# Editing a minibinder against a bacterial Toprim domain

This site asks a binder to handle several kinds of chemistry at once. Aromatic and aliphatic side chains on the target's helices need a nonpolar cover, a strand offers backbone hydrogen bonds, and nearby charges of both signs need partners or access to water. The target is a bacterial Toprim domain-containing protein, possibly one domain of a longer chain, and the binder is a 67-residue minibinder. All structures and binding outcomes here are computed predictions, and none comes from an assay.

Target sequence: MILTEGFFDVAKLVEAGCRNVVALMGNAVSGEQIERLVRIQTLVRFPQILLFLDRDQAGLTGAQQVREQLSHHGLSVTVFDWNQLVPLNGQGAQPIPESIQDPADMSLEQLRALRRQGIL

Starting binder: MSEKEKRSLEIVGYTLMDDIELIEKEAKELSDKYDEYSFKVDKDEGILYIYRKSDGELIAKVKILKQ

Predicted starting complex, target first:
């Protein structure tokens, strides 16, 4: 399962072939939203949540806070590492370009490359 | 979009926001702001439909979860 911020991110991820993509519509979660996530886990039985929020300071800080909240409720959560080296654009492992600041900034080909590597 | 296409596409996403009026407003704003996708809410079904603008294809049905 992939948690992202908005509907545009959801559109790109789903078109790239991702399933069970969840829009937070922000960078924080409420108790009610956590209950909805637990319900989704029951329906789709996902083993792990990937937090794939925006690359800016608010998104990075929010991702750590959300991870802590979800982990406190027994959910297994990983935060997307914007500093990891990945094979993009048909090249070997390299830094994610700084021009990419959110999931929707990636092309469909780039997102599909991340899926083939098991990162998405 | 044909009814066959709408019926054949399974739910592939969810939203944690349950304010359907706010979701509809956001869907309109995103549809106008960007040229890649359009977003339409069916309030009766509680579903956000995502269409690719280039060919009008439905690419996703997103369930709007309520309390």
């Amino acid at each position: 399962m992939i948690l992202t911020e908005g509907f545009f991110d959801v559109a790109k991820l789903v078109e790239a072939g991702c399933r069970n993509v969840v829009a937070l519509m922000g960078n924080a979660v409420s108790g009610e939203q956590i209950e909805r996530l637990v319900r989704i886990q029951t329906l789709v039985r996902f083993p792990q949540i990937l937090l794939f929020l925006d690359r800016d300071q608010a998104g990075l800080t929010g991702a750590q806070q959300v991870r802590e909240q979800l982990s406190h409720h027994g959910l297994s959560v990983t935060v997307f590492d914007w500093n990891q080296l990945v094979p993009l654009n048909g090249q070997g492992a390299q830094p994610i370009p700084e021009s990419i600041q959110d999931p929707a900034d990636m092309s469909l080909e780039q997102l599909r490359a991340l899926r083939r590597q098991g990162i998405l | 979009m044909s009814e066959k296409e709408k019926r054949s596409l399974e739910i592939v996403g969810y939203t944690l926001m349950d304010d359907i009026e706010l979701i509809e407003k956001e869907a309109k704003e995103l549809s106008d702001k960007y040229d890649e996708y359009s977003f339409k809410v069916d309030k009766d079904e509680g579903i956000l439909y995502i269409y690719r603008k280039s060919d009008g294809e439905l690419i996703a049905k997103v369930k709007i979860l309520k309390q």

In the starting model, the binder's first strand and flanking loops pair with the backbone of target N20, V21 and A23. Its helix and sheet cover target F7, F8, A11 and V14, while binder E10, D18 and R52 form salt bridges with target R19, R36 and E15, respectively.

Each round edits the reference, meaning the best design so far, and is compared with it. Edits always name binder residues.

## Round 1: M17E and I23V

Together, M17E and I23V are predicted to be neutral. Glutamate in the binder loop packs against target M25 as methionine did, plausibly through its methylene groups. The shorter valine in the helix still reaches target F7. The starting design remains the reference.

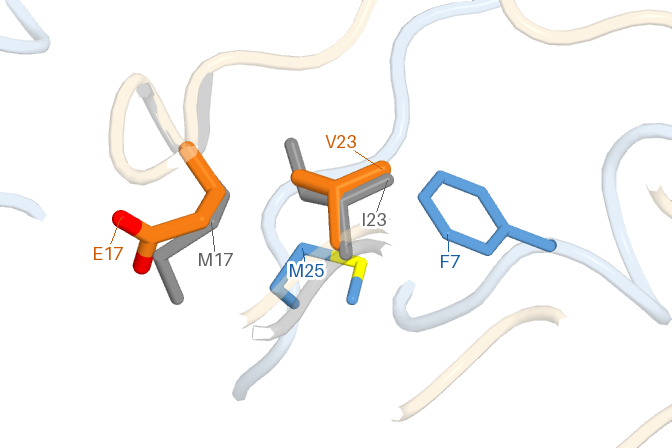
M17E and I23V beside target F7 and M25, with old side chains in gray, new ones in orange and target residues in blue. Each close-up shows one of several predicted models, with close polar atoms joined by dashes; the description keeps to bonds found in a majority of the models.

## Round 2: F39K and Q67G

With F39K and Q67G, the design is predicted to bind worse. Binder F39, on the second strand, covers target F7, F8 and A11, whereas lysine finds no lasting contact. Binder V12 also loses its backbone bonds to target N20 and V21. The terminal residue only grazes the target in either form, so replacing a nonpolar ring with a charge is the likelier cause. Neither edit is kept.

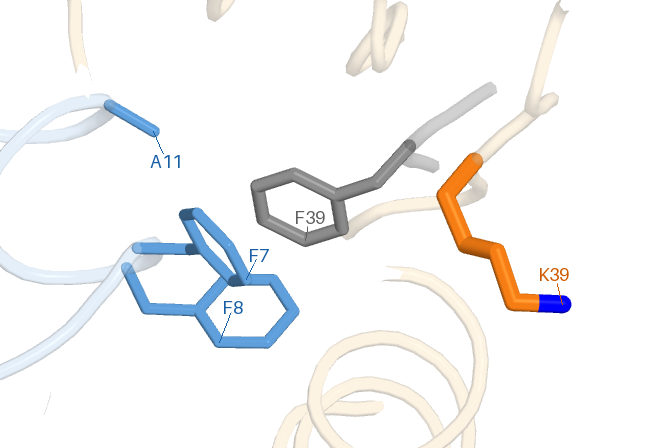
F39K with target F7, F8 and A11.

## Round 3: L16V and Q67Y

L16V with Q67Y leaves predicted binding about the same. Valine in the loop gives up packing on target V22 and adds it on R36, while retaining target L24, Q33 and L37 and the backbone-mediated bonds to A23 and R36. A smaller aliphatic residue appears adequate here. The terminal tyrosine only brushes target R36 and R39. The reference stands.

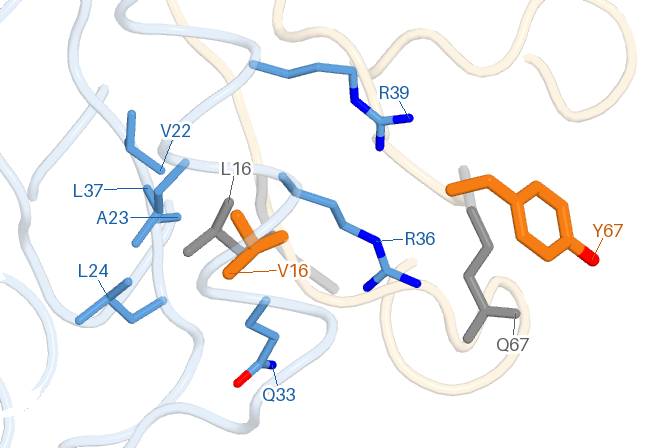
L16V and Q67Y among target V22, A23, L24, Q33, R36, L37 and R39.

## Round 4: E36T and Y37L

The E36T and Y37L variant is expected to be a weaker binder. Binder Y37, on the second strand, lies across target F8, A11, K12 and E15 and hydrogen-bonds to E15. Leucine retains only F8, and threonine in the preceding loop loses the glutamate's contact with that ring. Reduced coverage of the target helix probably explains the result, and both edits are dropped.

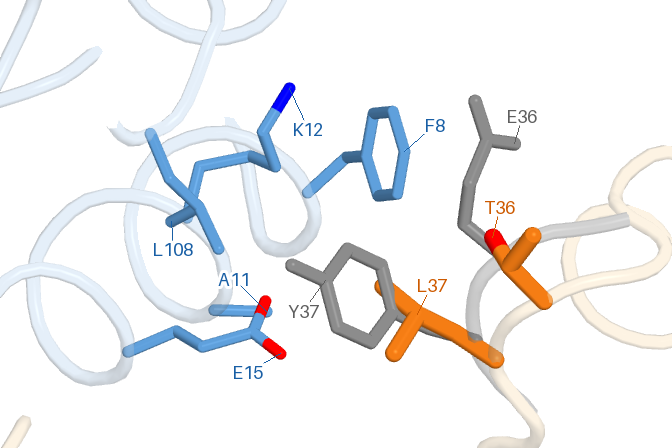
Y37L and E36T with target F8, A11, K12, E15 and L108.

## Round 5: V12T and S38D

V12T plus S38D is favored by the calculation. Threonine has nearly the shape of valine and preserves the loop's packing on target V14 and its backbone bonds to target N20 and V21. Binder position 38 makes no persistent contact before or after. Binder T15 gains a hydrogen bond to the target A23 backbone, but that bond also appeared in rounds 2 and 3, so it does not readily explain the gain. This variant becomes the reference.

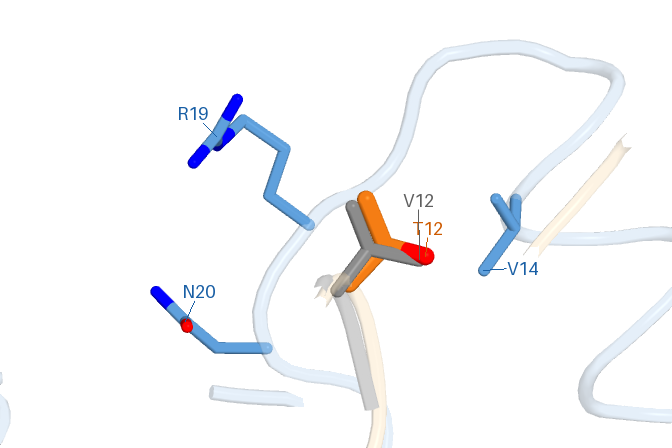
V12T beside target V14, R19 and N20.

## Round 6: D18Y and I59V

After D18Y and I59V, the design is predicted to bind more weakly. Tyrosine loses the salt bridge and packing that binder D18 makes with target R36, and binder L16 trades its hydrogen bond to R36 for one to target Q33. On the fourth strand, valine only skims target E15, against which isoleucine packed. Either the lost charge pair or the looser packing could be responsible. The edits are discarded.

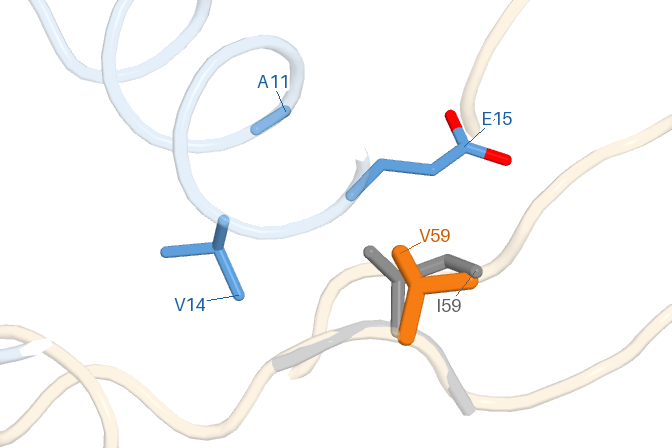
I59V near target A11, V14 and E15.

## Round 7: E26G and Y37F

E26G combined with Y37F is predicted to be strongly deleterious. Phenylalanine preserves the tyrosine's packing but has no hydroxyl to bond with target E15. Glycine removes the contacts of binder E26 with target F7 and M25, and its flexibility may also destabilize the binder helix. The two effects cannot be separated, and the reference is unchanged.

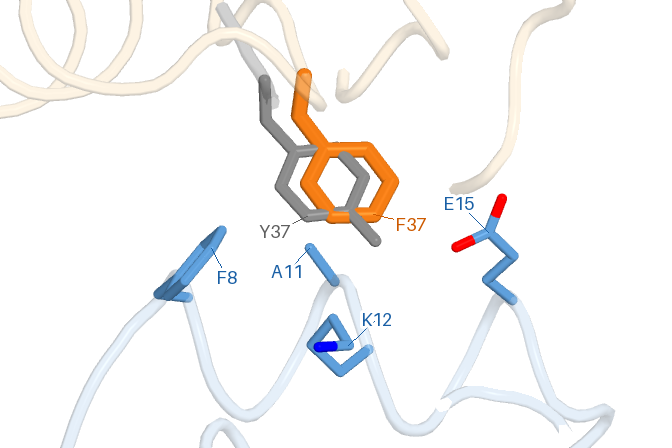
Y37F against target F8, A11, K12 and E15.

## Round 8: L9A and T15S

The design carrying L9A and T15S is predicted to bind more tightly. Binder position 9 sits in a loop with no sustained target contact. Serine on the first strand still packs on target F7, though it lacks the threonine's hydrogen bond to the target A23 backbone. That bond therefore seems dispensable, and the contacts leave the improvement unexplained. Both edits enter the reference.

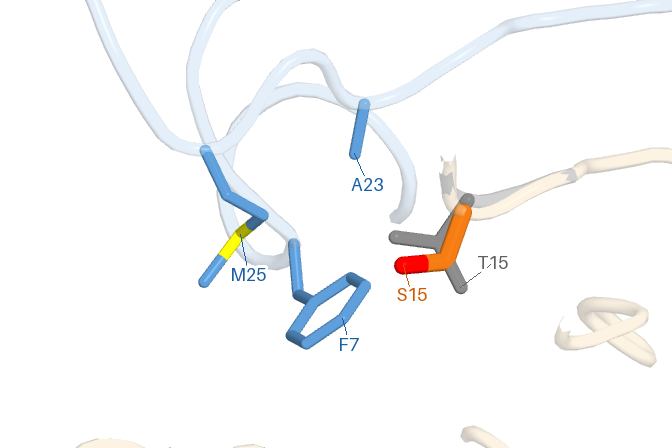
T15S with target F7, A23 and M25.

## Round 9: I23V and L65K

The calculation finds little difference with I23V and L65K. Valine again maintains the contact with target F7. Lysine near the binder's end gives up the leucine's packing on target R36 and I40, only grazing R36, while binder S15 gains a backbone-mediated bond to that arginine. The leucine's packing may be minor, or its loss may be offset. Neither edit is adopted.

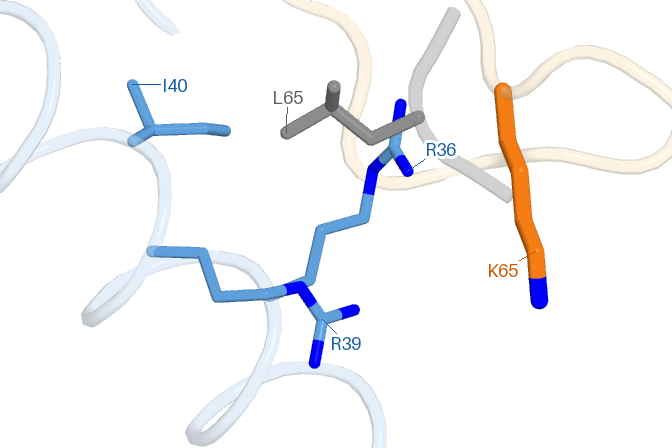
L65K near target R36, R39 and I40.

## Round 10: L30Y and Y34R

L30Y and Y34R together are disfavored by the calculation. Binder L30 packs from the helix onto target F7, but the bulkier tyrosine makes only glancing contact with F7 and F8. Binder E26 loses F7 too, while arginine in the loop maintains contact with target F8. A poorer fit around F7 is a plausible cause, although the new charge could contribute. The reference stays.

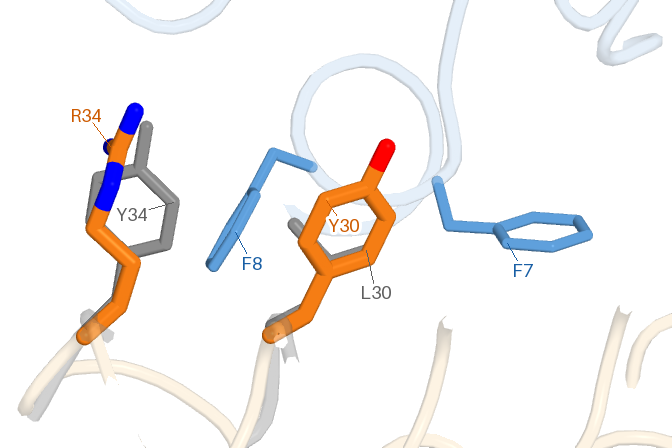
L30Y and Y34R beside target F7 and F8.

## Round 11: G13L and I59S

With G13L and I59S, the design is expected to be a much weaker binder. Leucine adds bulk to the first strand but only brushes target V10, V14, R19 and V21. Its neighbor, binder T12, loses its packing on target V14 and its backbone bonds to N20 and V21, suggesting that the new side chain pries the chains apart. Serine also forfeits the packing of binder I59 on target E15. The pair is dropped.

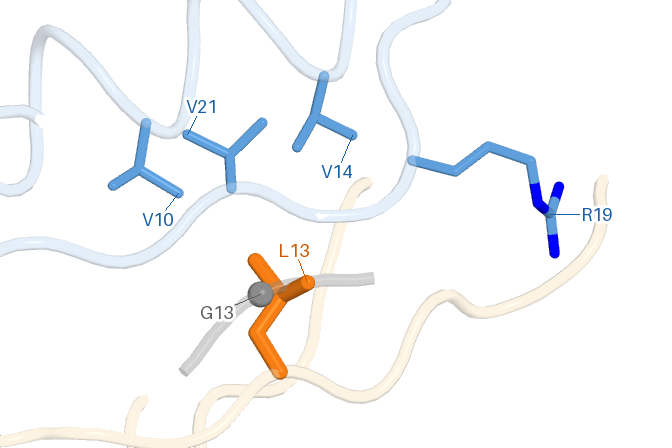
G13L among target V10, V14, R19 and V21.

## Round 12: L30I and F39L

Predicted binding is essentially unchanged by L30I and F39L. Isoleucine reaches target F8 as well as F7, while leucine at binder position 39 keeps F7 but loses F8 and A11. Binder Y14 also loses packing on target V44. Set beside round 2, this suggests that nonpolar character at position 39 matters more than the ring, though isoleucine may be compensating. The reference is retained.

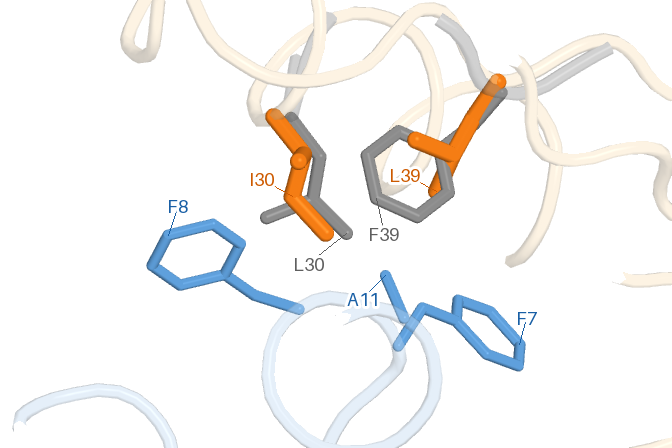
F39L and L30I with target F7, F8 and A11.

## Round 13: Y37W and A60F

Y37W with A60F is predicted to bind far worse. No reliable binding geometry emerges, so new contacts cannot be assigned. In the reference, binder Y37 lies along the target helix and binder A60, on the fourth strand, rests against target V14. Larger rings might crowd either spot, and tryptophan lacks the tyrosine hydroxyl. Neither edit is carried forward.

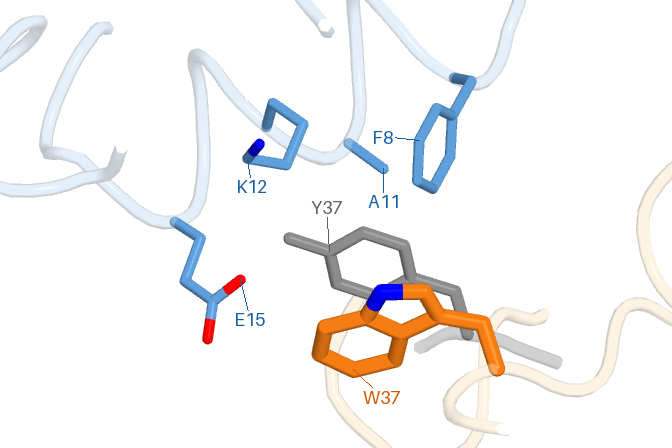
Y37W with target F8, A11, K12 and E15.

## Round 14: Y37Q and Q67S

The calculation strongly disfavors Y37Q with Q67S. Again the binder's placement is too uncertain to interpret. Glutamine can form hydrogen bonds but lacks the broad ring face of binder Y37, while serine shortens binder Q67, which in this reference packs on and hydrogen-bonds to target E32. Every variant replacing Y37 has fared worse, which points to that edit without isolating it. The reference holds.

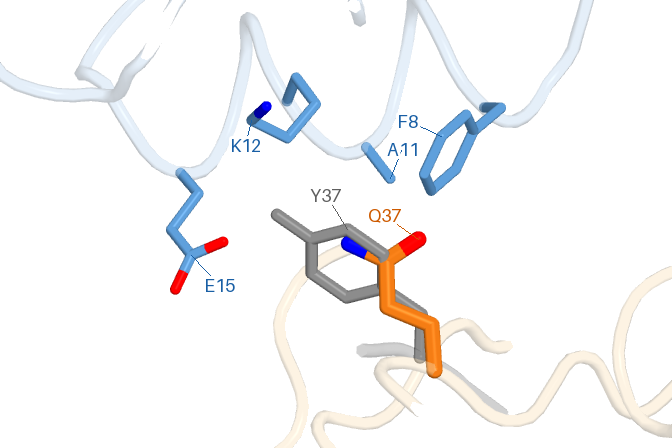
Y37Q with target F8, A11, K12 and E15.

## Round 15: Y34I and Q67N

Y34I and Q67N are jointly predicted to be beneficial. Isoleucine in the loop packs on target F8 as tyrosine did, so this contact apparently needs no binder ring. Asparagine gives up the hydrogen bond to target E32 and only skims E32, R36 and R39. No added contact accounts for the gain. This design becomes the reference.

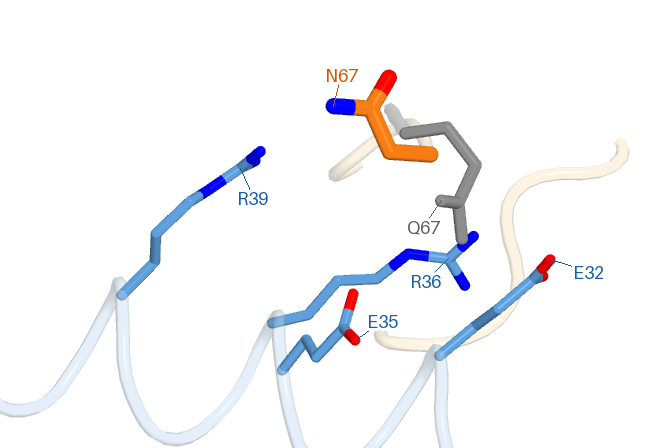
Q67N near target E32, E35, R36 and R39.

## Round 16: I23V and K33L

The I23V and K33L variant is expected to bind about as well as the reference. Valine once more packs on target F7, and binder position 33, in the helix, has no stable target contact as lysine or leucine. Binder D18 now lies near the like charge of target E32, with no evident net cost. The edits are not kept.

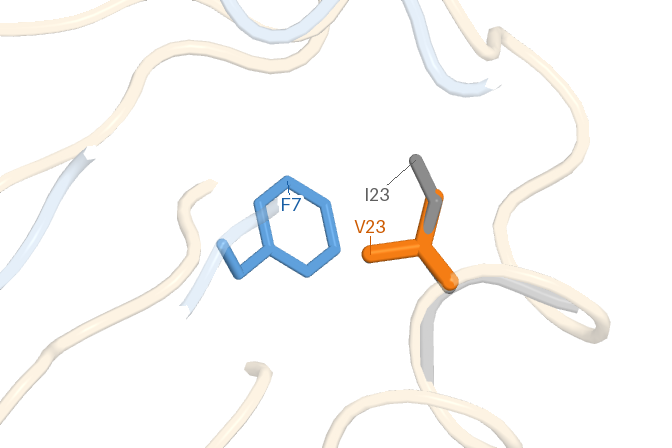
I23V against target F7.

## Round 17: I34V and I59D

I34V together with I59D is predicted to bind much more weakly. The model gives no trustworthy arrangement of the complex. Valine trims the side chain that meets target F8, and aspartate puts a negative charge where binder I59 packed against target E15. Repulsion is plausible, but the valine and serine variants at position 59 also fared worse, so lost packing may be the shared problem. The reference is unchanged.

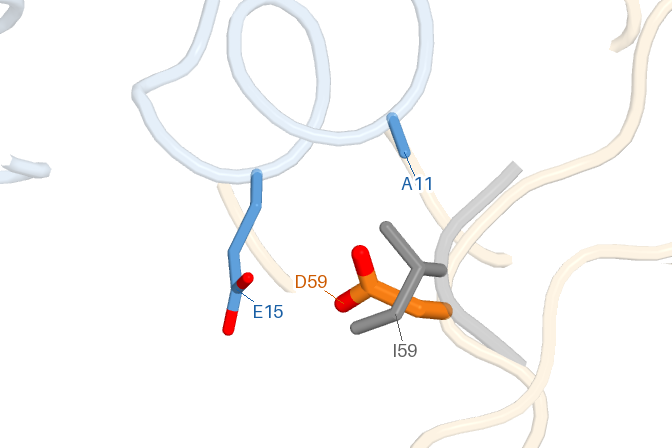
I59D near target A11 and E15, with the variant laid onto the earlier design's pose.

## Round 18: T12Y and A60Y

The pair T12Y and A60Y is predicted to be highly deleterious. Tyrosine at binder position 12 loses the packing on target V14 and the backbone bonds to N20 and V21. Tyrosine at position 60 packs on target V10 and V14 and bonds to the V21 backbone, while binder F39 loses target F8. The added bulk seems to shift the binder at the expense of its backbone pairing. Both edits are discarded.

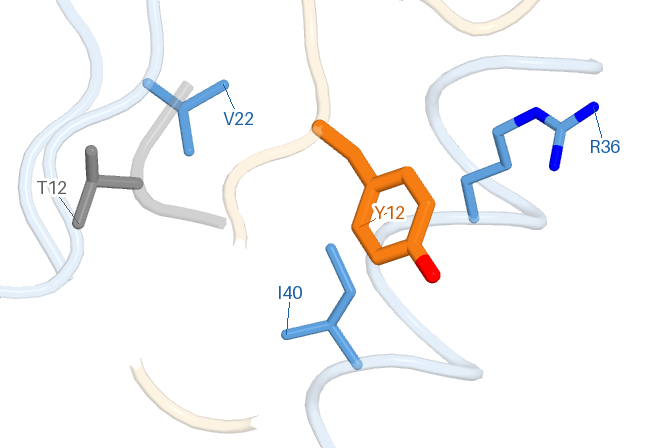
T12Y with target V22, R36 and I40, showing the old binder laid onto the new pose.

## The final design

The best design is the reference from round 15, carrying L9A, V12T, T15S, Y34I, S38D and Q67N. It is predicted to bind far better than the start, with a confidently modelled interface.

Final binder: MSEKEKRSAEITGYSLMDDIELIEKEAKELSDKIDEYDFKVDKDEGILYIYRKSDGELIAKVKILKN

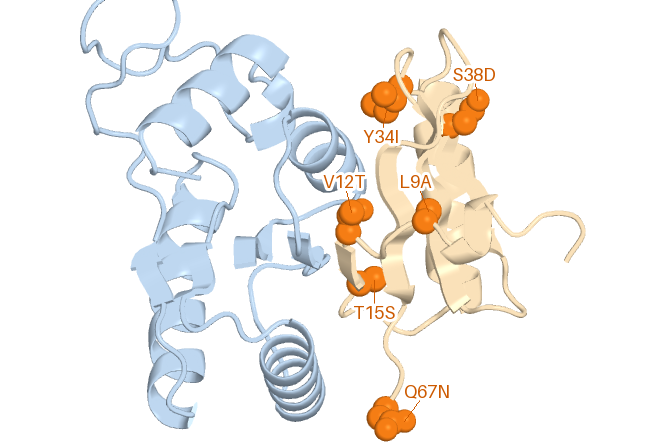
The whole final complex, with the target in pale blue, the binder in pale orange and side chains that differ from the start as orange spheres.

## What this target wants

Because the edits came in pairs, preferences at single positions are inferences. The predictions favor intact backbone pairing of binder T12, Y14 and L16 with target N20, V21 and A23. Compact residues suit this region: threonine at binder position 12, glycine at 13, serine at 15 and alanine at 60, with leucine or valine at 16.

Over target F7, F8 and A11, the predictions favor nonpolar cover from binder positions 23, 30, 34 and 39, supported by L48 and I50. Modest aliphatic swaps are tolerated at 23, 30 and 39, and isoleucine suits 34. Around target E15, they favor binder Y37 with both ring and hydroxyl, I59 for packing and R52 as a counter-charge. Binder D18 is best left paired with target R36, and E26 against target M25. Binder positions 17, 65 and 67 appear more permissive.

The calculations argue against bulky residues at binder positions 12, 13 and 60, lysine at 39, glycine at 26, tyrosine at 18 or 30, smaller or acidic residues at 59, and every tested replacement of Y37.